Student: The target is a DUF1937 domain-containing protein from Desulfovibrionaceae.

Target sequence: MSNGIVLVYLAAPYTHESERVRQARFLAVTEQAARGWEQGYGVYSPLTLTHEAAVRFGLPKDWAFWAAMCRATLERHHELWVLCLPGWRESVGVQAEIAIARALGLPVRYIEPESAMRCATCPYAIECYDPIARPCGWIGCPYSEGGQAK

Starting minibinder: DDLLDKYEKEFKKEGLTDVEKAELFVQYLKVKVERLKKIMKKAGFENADEFVEALKEGFDAWLEIVKNQ

In silico complex, binder last:
């Protein structure tokens, strides 16, 4: 490594029927990227930097179009970080990014979100309670193990 | 800024090829990351230049893929 900074590609789930969940996921990714910078990493988040522009330009939403962009940008990074917000295993984009990173031989790091961030981005948040005002009160929170209410 | 609005307007013109659209999109992204770099420098991040250049290189590599189909 020529300059000592570790360049990180940060993947996280985004797409969901609920605008509130999408907004919470966006904020969680933004916060995680900021934390990475505080730790001395150069963190790129396609969700916060590229996705909004793509929507504004009306670009195709299909993976075939985005796979090339993902591959080209991942090749310029040293690691893939996955922010494991609820739903990340089912995210087509996240799983594709993991597969590309592994094909490139990049290390993949899985980051467990803090309880408040996990609750705010929970796909069951509509049924739980207001995760912005308070974290989910479930004992043994389902996103260490899966989603359910007490 | 007006520069981002300019690229959006050019992108919406009729008759653009896929390459022309990709070029405008990359130009737009480069303006965004330059603005991010200024914010990062004001916040004291030492490696803002290296980070932004890596992103621009990735965008350009993607653009080359589109051009060479």

Tutor: Every structure and every change in binding described here is predicted, not measured.

Student: The first trial changes binder Glu57 to Trp, in helix 3, where the glutamate only grazes target Arg76. What happens?

Tutor: The substitution is expected to reduce affinity sharply, and no reliable bound arrangement emerges. So light a contact hardly explains this, though a bulky ring may fit poorly here. The starting design remains the template, the best so far, on which the next trial is built.

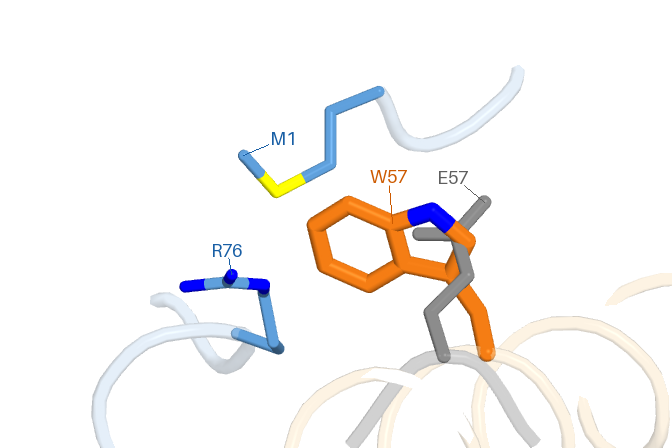
Glu57 to Trp near target Met1 and Arg76, with the old side chain gray, the new one orange and target residues blue. Here and below, any dashes link polar atoms that lie close in one sampled model; only those that persist from model to model count as bonds in the text.

Student: What about Tyr28 to Ile in helix 2? The tyrosine lies against target Ala53 and Phe57 and hydrogen-bonds to Arg56.

Tutor: It comes out behind in the prediction and is dropped. The model cannot place this binder with confidence. Perhaps a short, branched side chain cannot cover the surface that a flat ring does.

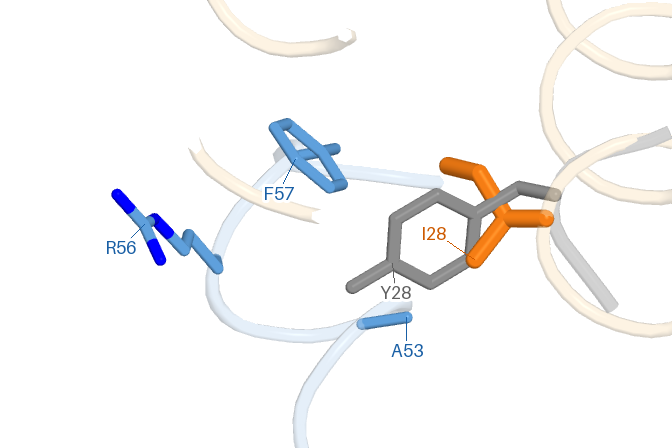
Tyr28 to Ile beside target Ala53, Arg56 and Phe57.

Student: In helix 3, Trp62 rests on target Phe65, Ala68 and Met69. How does Trp62 to Tyr fare?

Tutor: Computed binding goes up, and this becomes the template. Tyrosine keeps Ala68 and Met69 but gives up Phe65. The smaller ring may sit more comfortably, although the contacts alone do not account for the gain.

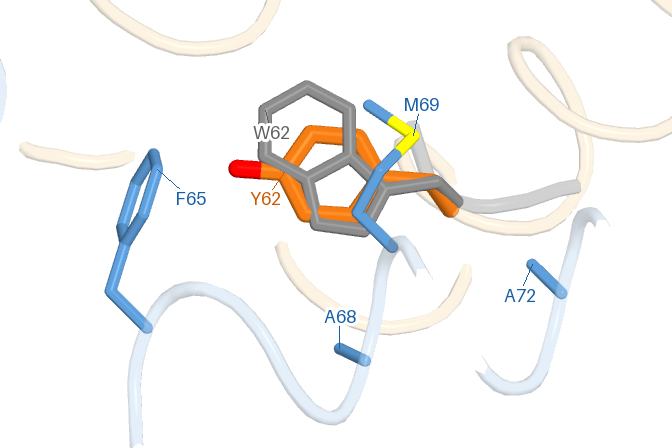
Trp62 to Tyr with target Phe65, Ala68, Met69 and Ala72.

Student: And Tyr62 to Ile, replacing that ring on target Ala68 and Met69?

Tutor: That is a much poorer predicted binder, with no dependable placement, so tyrosine stays. Since tryptophan and tyrosine both support a complex, this spot probably needs an aromatic ring's reach and flat face.

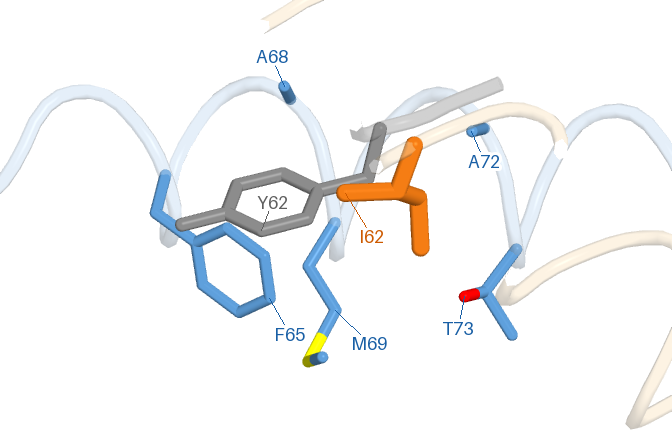
Tyr62 to Ile near target Phe65, Ala68, Met69 and Thr73.

Student: The next trial combines Lys32 to Gln, Phe45 to Met, Phe51 to Tyr and Ile65 to Leu. On the target, Lys32 forms a salt bridge with Glu52, the loop residue Phe45 touches Trp37, and Ile65 touches Ala68. Phe51, in helix 3, sits among Leu7, Trp37, Gly42, Val43 and Tyr44.

Tutor: The combination is expected to be a weaker binder and is set aside. Gln32 trades the salt bridge for contact with target Leu49, Met45 adds Ile5, and Leu65 keeps Ala68. Tyr51 retains Leu7 but leaves its other partners, hydrogen-bonding to His77 instead. Its hydroxyl may draw the ring out of a snug site, but no substitution can be blamed individually.

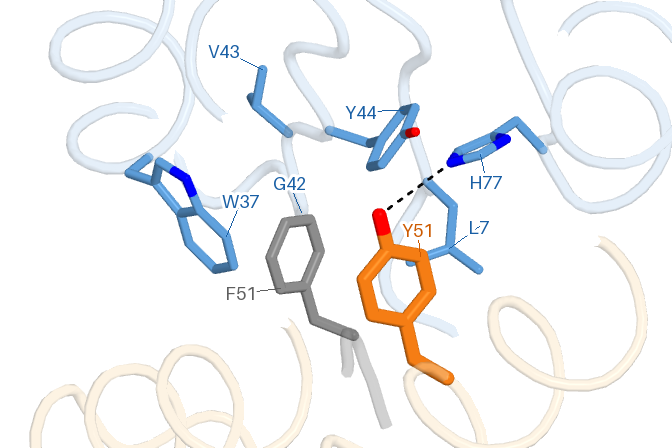
Phe51 to Tyr among target Leu7, Trp37, Gly42, Val43, Tyr44 and His77.

Student: What does Tyr28 to Phe do? In the current template, the tyrosine contacts target Ala53 and Phe57.

Tutor: It is expected to enhance affinity and is carried forward. The ring keeps both partners. Elsewhere, binder Leu4 gains contact with target Glu52, Ala53 and Phe57, while binder Lys32 loses its salt bridge. Taken with the isoleucine result, this suggests that the ring matters and the hydroxyl is dispensable.

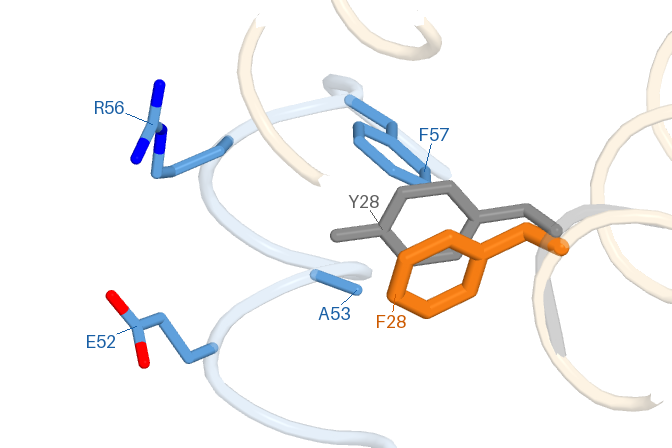
Tyr28 to Phe with target Glu52, Ala53, Arg56 and Phe57.

Student: Leu55, in helix 3, leans on target Tyr44. What comes of Leu55 to Phe?

Tutor: Computed binding falls steeply, and the complex can no longer be modelled reliably. Both side chains are hydrophobic, so shape is the likelier issue: a rigid ring may not fit beside Tyr44. The template keeps leucine.

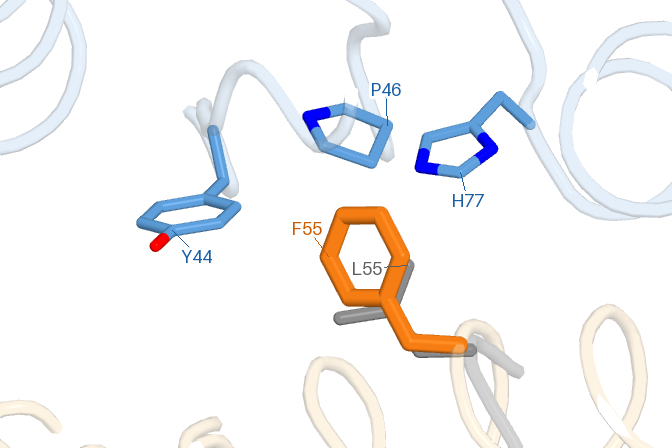
Leu55 to Phe near target Tyr44, Pro46 and His77.

Student: Now come Leu4 to Ala, Glu50 to Tyr, Glu57 to Gln and Phe59 to His together. Leu4, in helix 1, touches target Glu52, Ala53 and Phe57. In helix 3, Glu50 lies against target Ile5 and hydrogen-bonds to its backbone, Glu57 brushes Arg76, and Phe59 covers Met69 and Thr73.

Tutor: This set comes out far behind in the prediction and is discarded. Tyr50 reaches target Met1, Ser2, Leu7 and His78, bonding to the Ser2 backbone. However, Ala4 only skims the target, His59 keeps just Met69, and Gln57 stays marginal. Lost hydrophobic packing may outweigh the new contacts, though the effects cannot be separated.

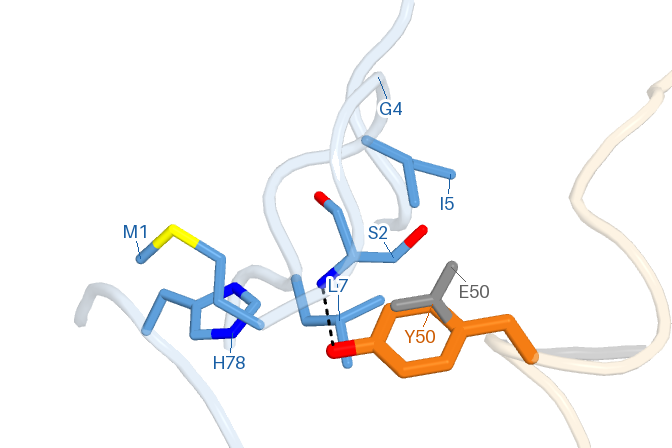
Glu50 to Tyr with target Met1, Ser2, Ile5, Leu7 and His78.

Student: How does Tyr62 to Ile do on the template that carries Phe28? The tyrosine still meets target Ala68 and Met69.

Tutor: Once more it is expected to be a far weaker binder, with no trustworthy complex. That supports the case for a ring here, and Tyr62 remains.

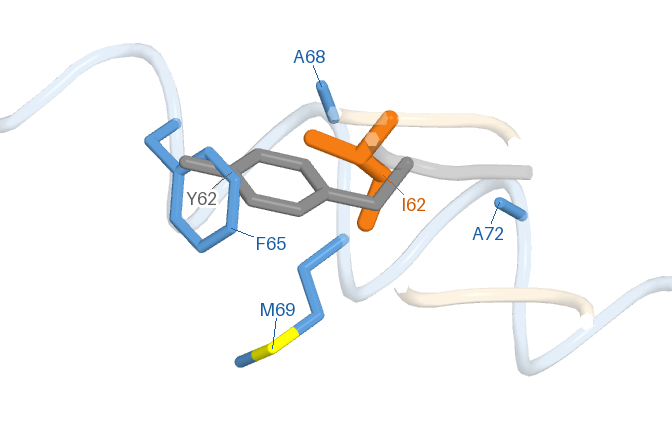
Tyr62 to Ile beside target Phe65, Ala68, Met69 and Ala72.

Student: In helix 1, Glu8 lies against target Arg56 and Phe57 and forms a salt bridge with the arginine. What about Glu8 to Lys?

Tutor: It is expected to reduce affinity greatly and is not kept. The binder's position becomes uncertain, plausibly because reversing the charge turns attraction to Arg56 into repulsion.

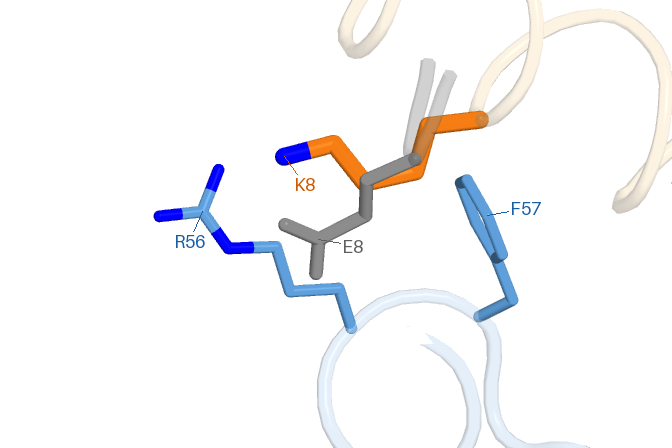
Glu8 to Lys next to target Arg56 and Phe57.

Student: And Phe11 to Glu in the same helix, where the ring nestles against target Phe57 and Leu59?

Tutor: Computed binding goes down a long way, with no convincing docked structure, so the template is unchanged. Burying a carboxylate against hydrophobic side chains costs it its water without offering a polar partner, which is the likely problem.

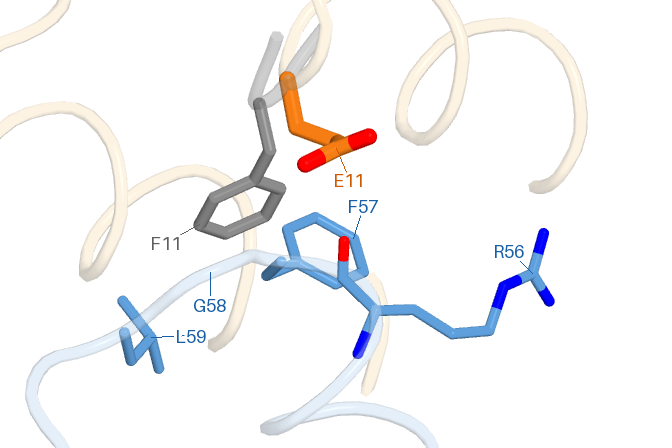
Phe11 to Glu near target Arg56, Phe57, Gly58 and Leu59.

Student: The next trial joins Asp5 to Ser, Glu8 to Tyr, Phe11 to Asp and Phe59 to Leu. Asp5 and Glu8 form salt bridges with target Arg56, Phe11 touches Phe57 and Leu59, and binder Phe59 touches Met69 and Thr73.

Tutor: The result is a far poorer predicted binder that cannot be placed reliably, and it is dropped. It removes the acids facing Arg56 and puts a charge on the hydrophobic patch. That echoes the previous two trials, without showing what each substitution contributes.

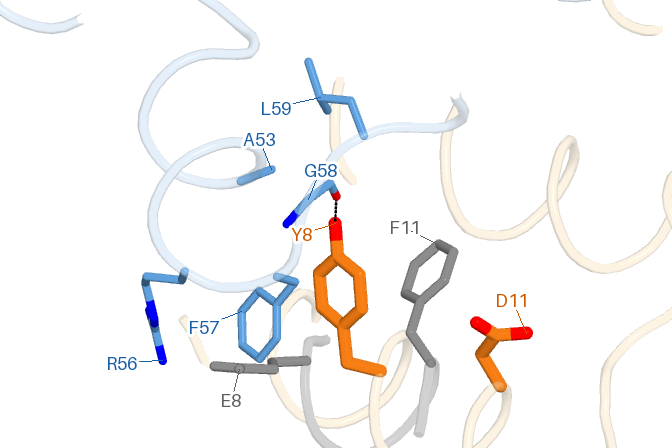
Glu8 to Tyr and Phe11 to Asp with target Ala53, Arg56, Phe57 and Leu59.

Student: What happens with Phe11 to Tyr, at that same contact with target Phe57 and Leu59?

Tutor: It comes out ahead in the prediction and becomes the template. Tyrosine keeps both partners. Binder Lys12 now hydrogen-bonds to the backbone of target Arg56, and binder Phe25 and Phe28 pick up target Ala53 and Glu52 respectively, while Leu4 loses its packing. Unlike the acids, tyrosine adds polarity while preserving the ring, and the gain may come from the helices settling differently.

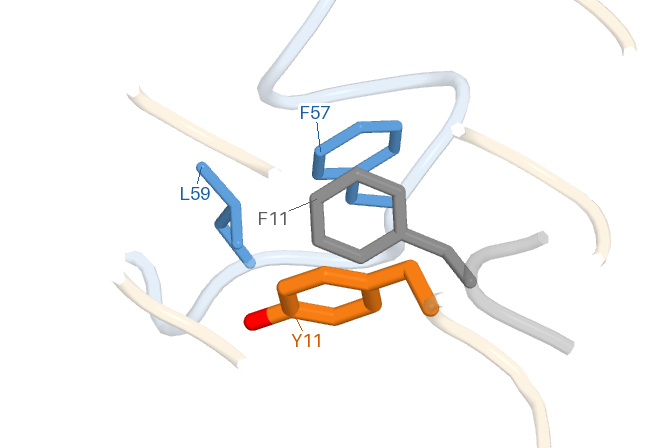
Phe11 to Tyr against target Phe57 and Leu59.

Student: Ile39, in helix 2, has no consistent contact with the target. Does Ile39 to Val matter?

Tutor: Computed binding is essentially unchanged. Valine makes no lasting contact either, so losing one carbon probably has little to disturb. The template keeps isoleucine.

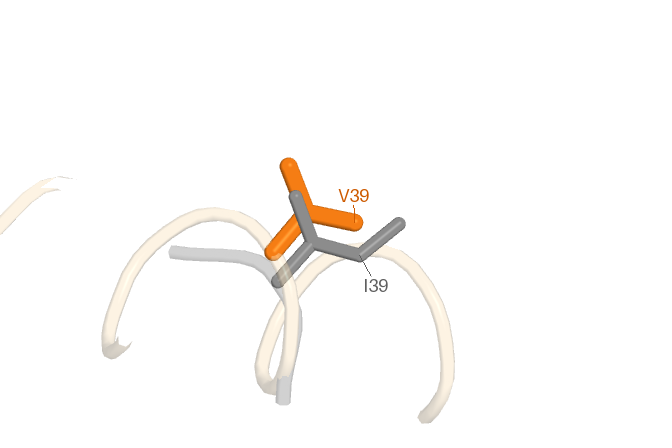
Ile39 to Val, with no target residue close enough to be drawn.

Student: Next are Lys32 to Gln, Ala54 to Ile, Gly58 to Met and Phe59 to Leu. In this template, Lys32 again pairs with target Glu52. Along helix 3, Ala54 just skims target Leu7 and Arg76, Gly58 skims Ala72, Thr73 and Arg76, and Phe59 rests on Met69 and Thr73.

Tutor: Together they give a better predicted binder, and all four are carried forward. Ile54 reaches target Ser2 and Leu7, Met58 extends over Thr73, Arg76 and His77, Leu59 keeps Met69, and Gln32 hydrogen-bonds to Glu52. Binder Leu29 and Leu36 also gain contact with target Leu49. Filling the space beside two tiny residues is a plausible explanation, but the credit belongs to the group.

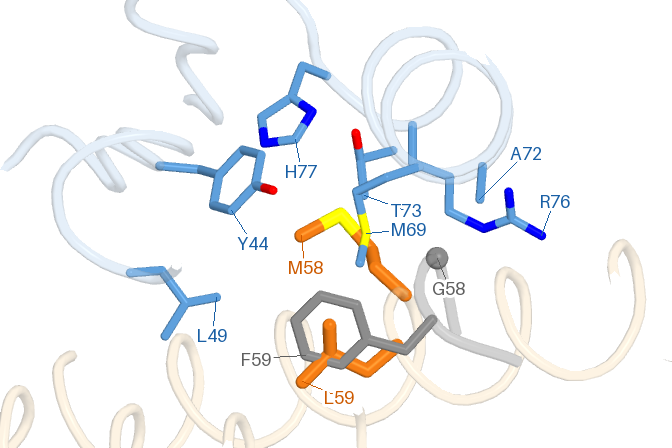
Gly58 to Met and Phe59 to Leu with target Tyr44, Met69, Thr73, Arg76 and His77.

Student: What about Leu29 to Met, Asn47 to Phe, Leu55 to Ile and Met58 to Gln? Leu29, in helix 2, touches target Leu49 and Thr50, and the loop residue Asn47 touches Ile5. Leu55 meets target Tyr44, while Met58 spans Thr73, Arg76 and His77.

Tutor: These are expected to reduce affinity substantially, so the template stands. The first three keep their partners, but Gln58 retains only Arg76, and binder Glu50 loses its hold on target Asn3 and Ile5. Weaker anchoring of helix 3 may be responsible, though no single cause is isolated.

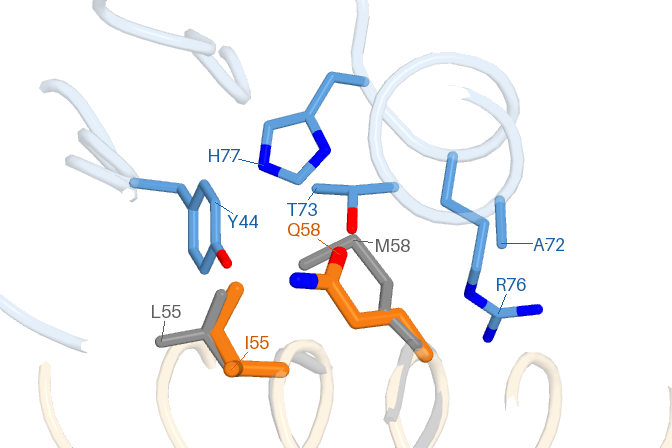
Met58 to Gln and Leu55 to Ile near target Tyr44, Thr73, Arg76 and His77.

Student: Ala61, in helix 3, makes only glancing contact with target Ala72 and Arg76. How does Ala61 to Ser fare?

Tutor: It comes out behind in the prediction, and alanine stays. Serine hydrogen-bonds to Arg76 and binder Met58 gains target Tyr44, but binder Phe25 loses target Phe57 and binder Leu59 loses Met69. The new bond may not repay the disturbed packing, and serine also favors helices less than alanine does.

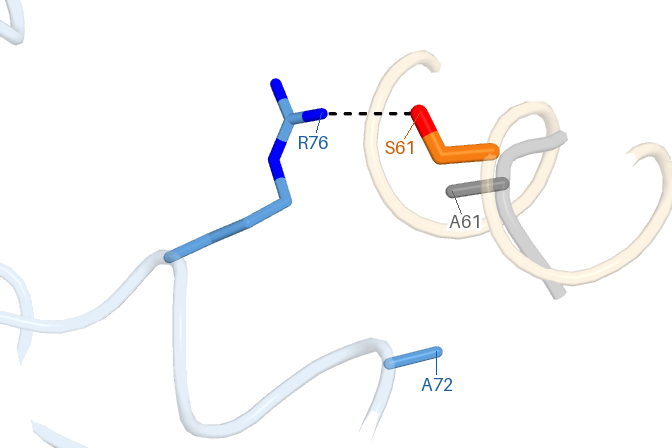
Ala61 to Ser beside target Ala72 and Arg76.

Student: And Val33 to Ala, where helix 2 meets target Leu49?

Tutor: The prediction is about level, so valine is retained. Alanine hardly reaches Leu49, but binder Leu29 and Leu36 also cover that residue in the template, which may make the loss tolerable.

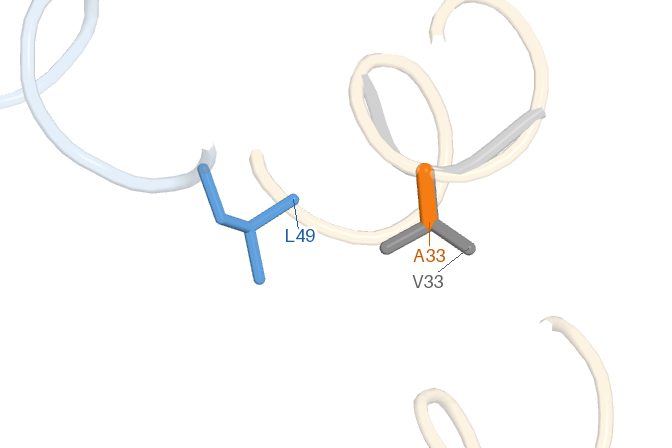
Val33 to Ala next to target Leu49.

Student: Which design is best overall?

Tutor: The one carrying Phe11 to Tyr, Tyr28 to Phe, Lys32 to Gln, Ala54 to Ile, Gly58 to Met, Phe59 to Leu and Trp62 to Tyr. It is expected to be a much stronger binder than the start, and its interface is predicted with confidence.

Final sequence: DDLLDKYEKEYKKEGLTDVEKAELFVQFLKVQVERLKKIMKKAGFENADEFVEILKEMLDAYLEIVKNQ

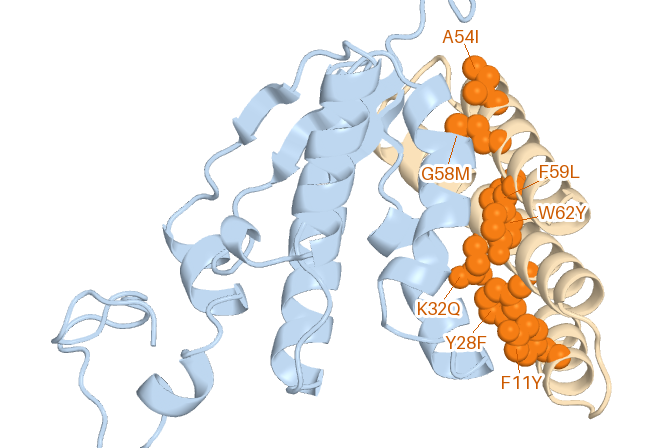
The whole final complex, with the target pale blue, the binder pale orange and side chains that differ from the start as orange spheres.

Student: So what does this target want from a binder?

Tutor: The predictions favor aromatic rings around target Ala53, Phe57 and Leu59, supplied by binder Tyr11, Phe25 and Phe28, with acids at binder positions 5 and 8 facing target Arg56. Along helix 3, they favor Phe51 against target Leu7 and Gly42 to Tyr44, leucine at 55 beside Tyr44, and tyrosine at 62 over Ala68 and Met69. Larger hydrophobic side chains at 54 and 58 also look useful, though that evidence comes from combined substitutions. Binder positions 33 and 39 tolerate trimming.

They disfavor a positive charge at binder position 8, an acid at 11, isoleucine replacing the ring at 28 or 62, phenylalanine at 55, tryptophan at 57 and serine at 61. Here, preserving close hydrophobic packing appears to matter more for predicted affinity than adding a hydrogen bond.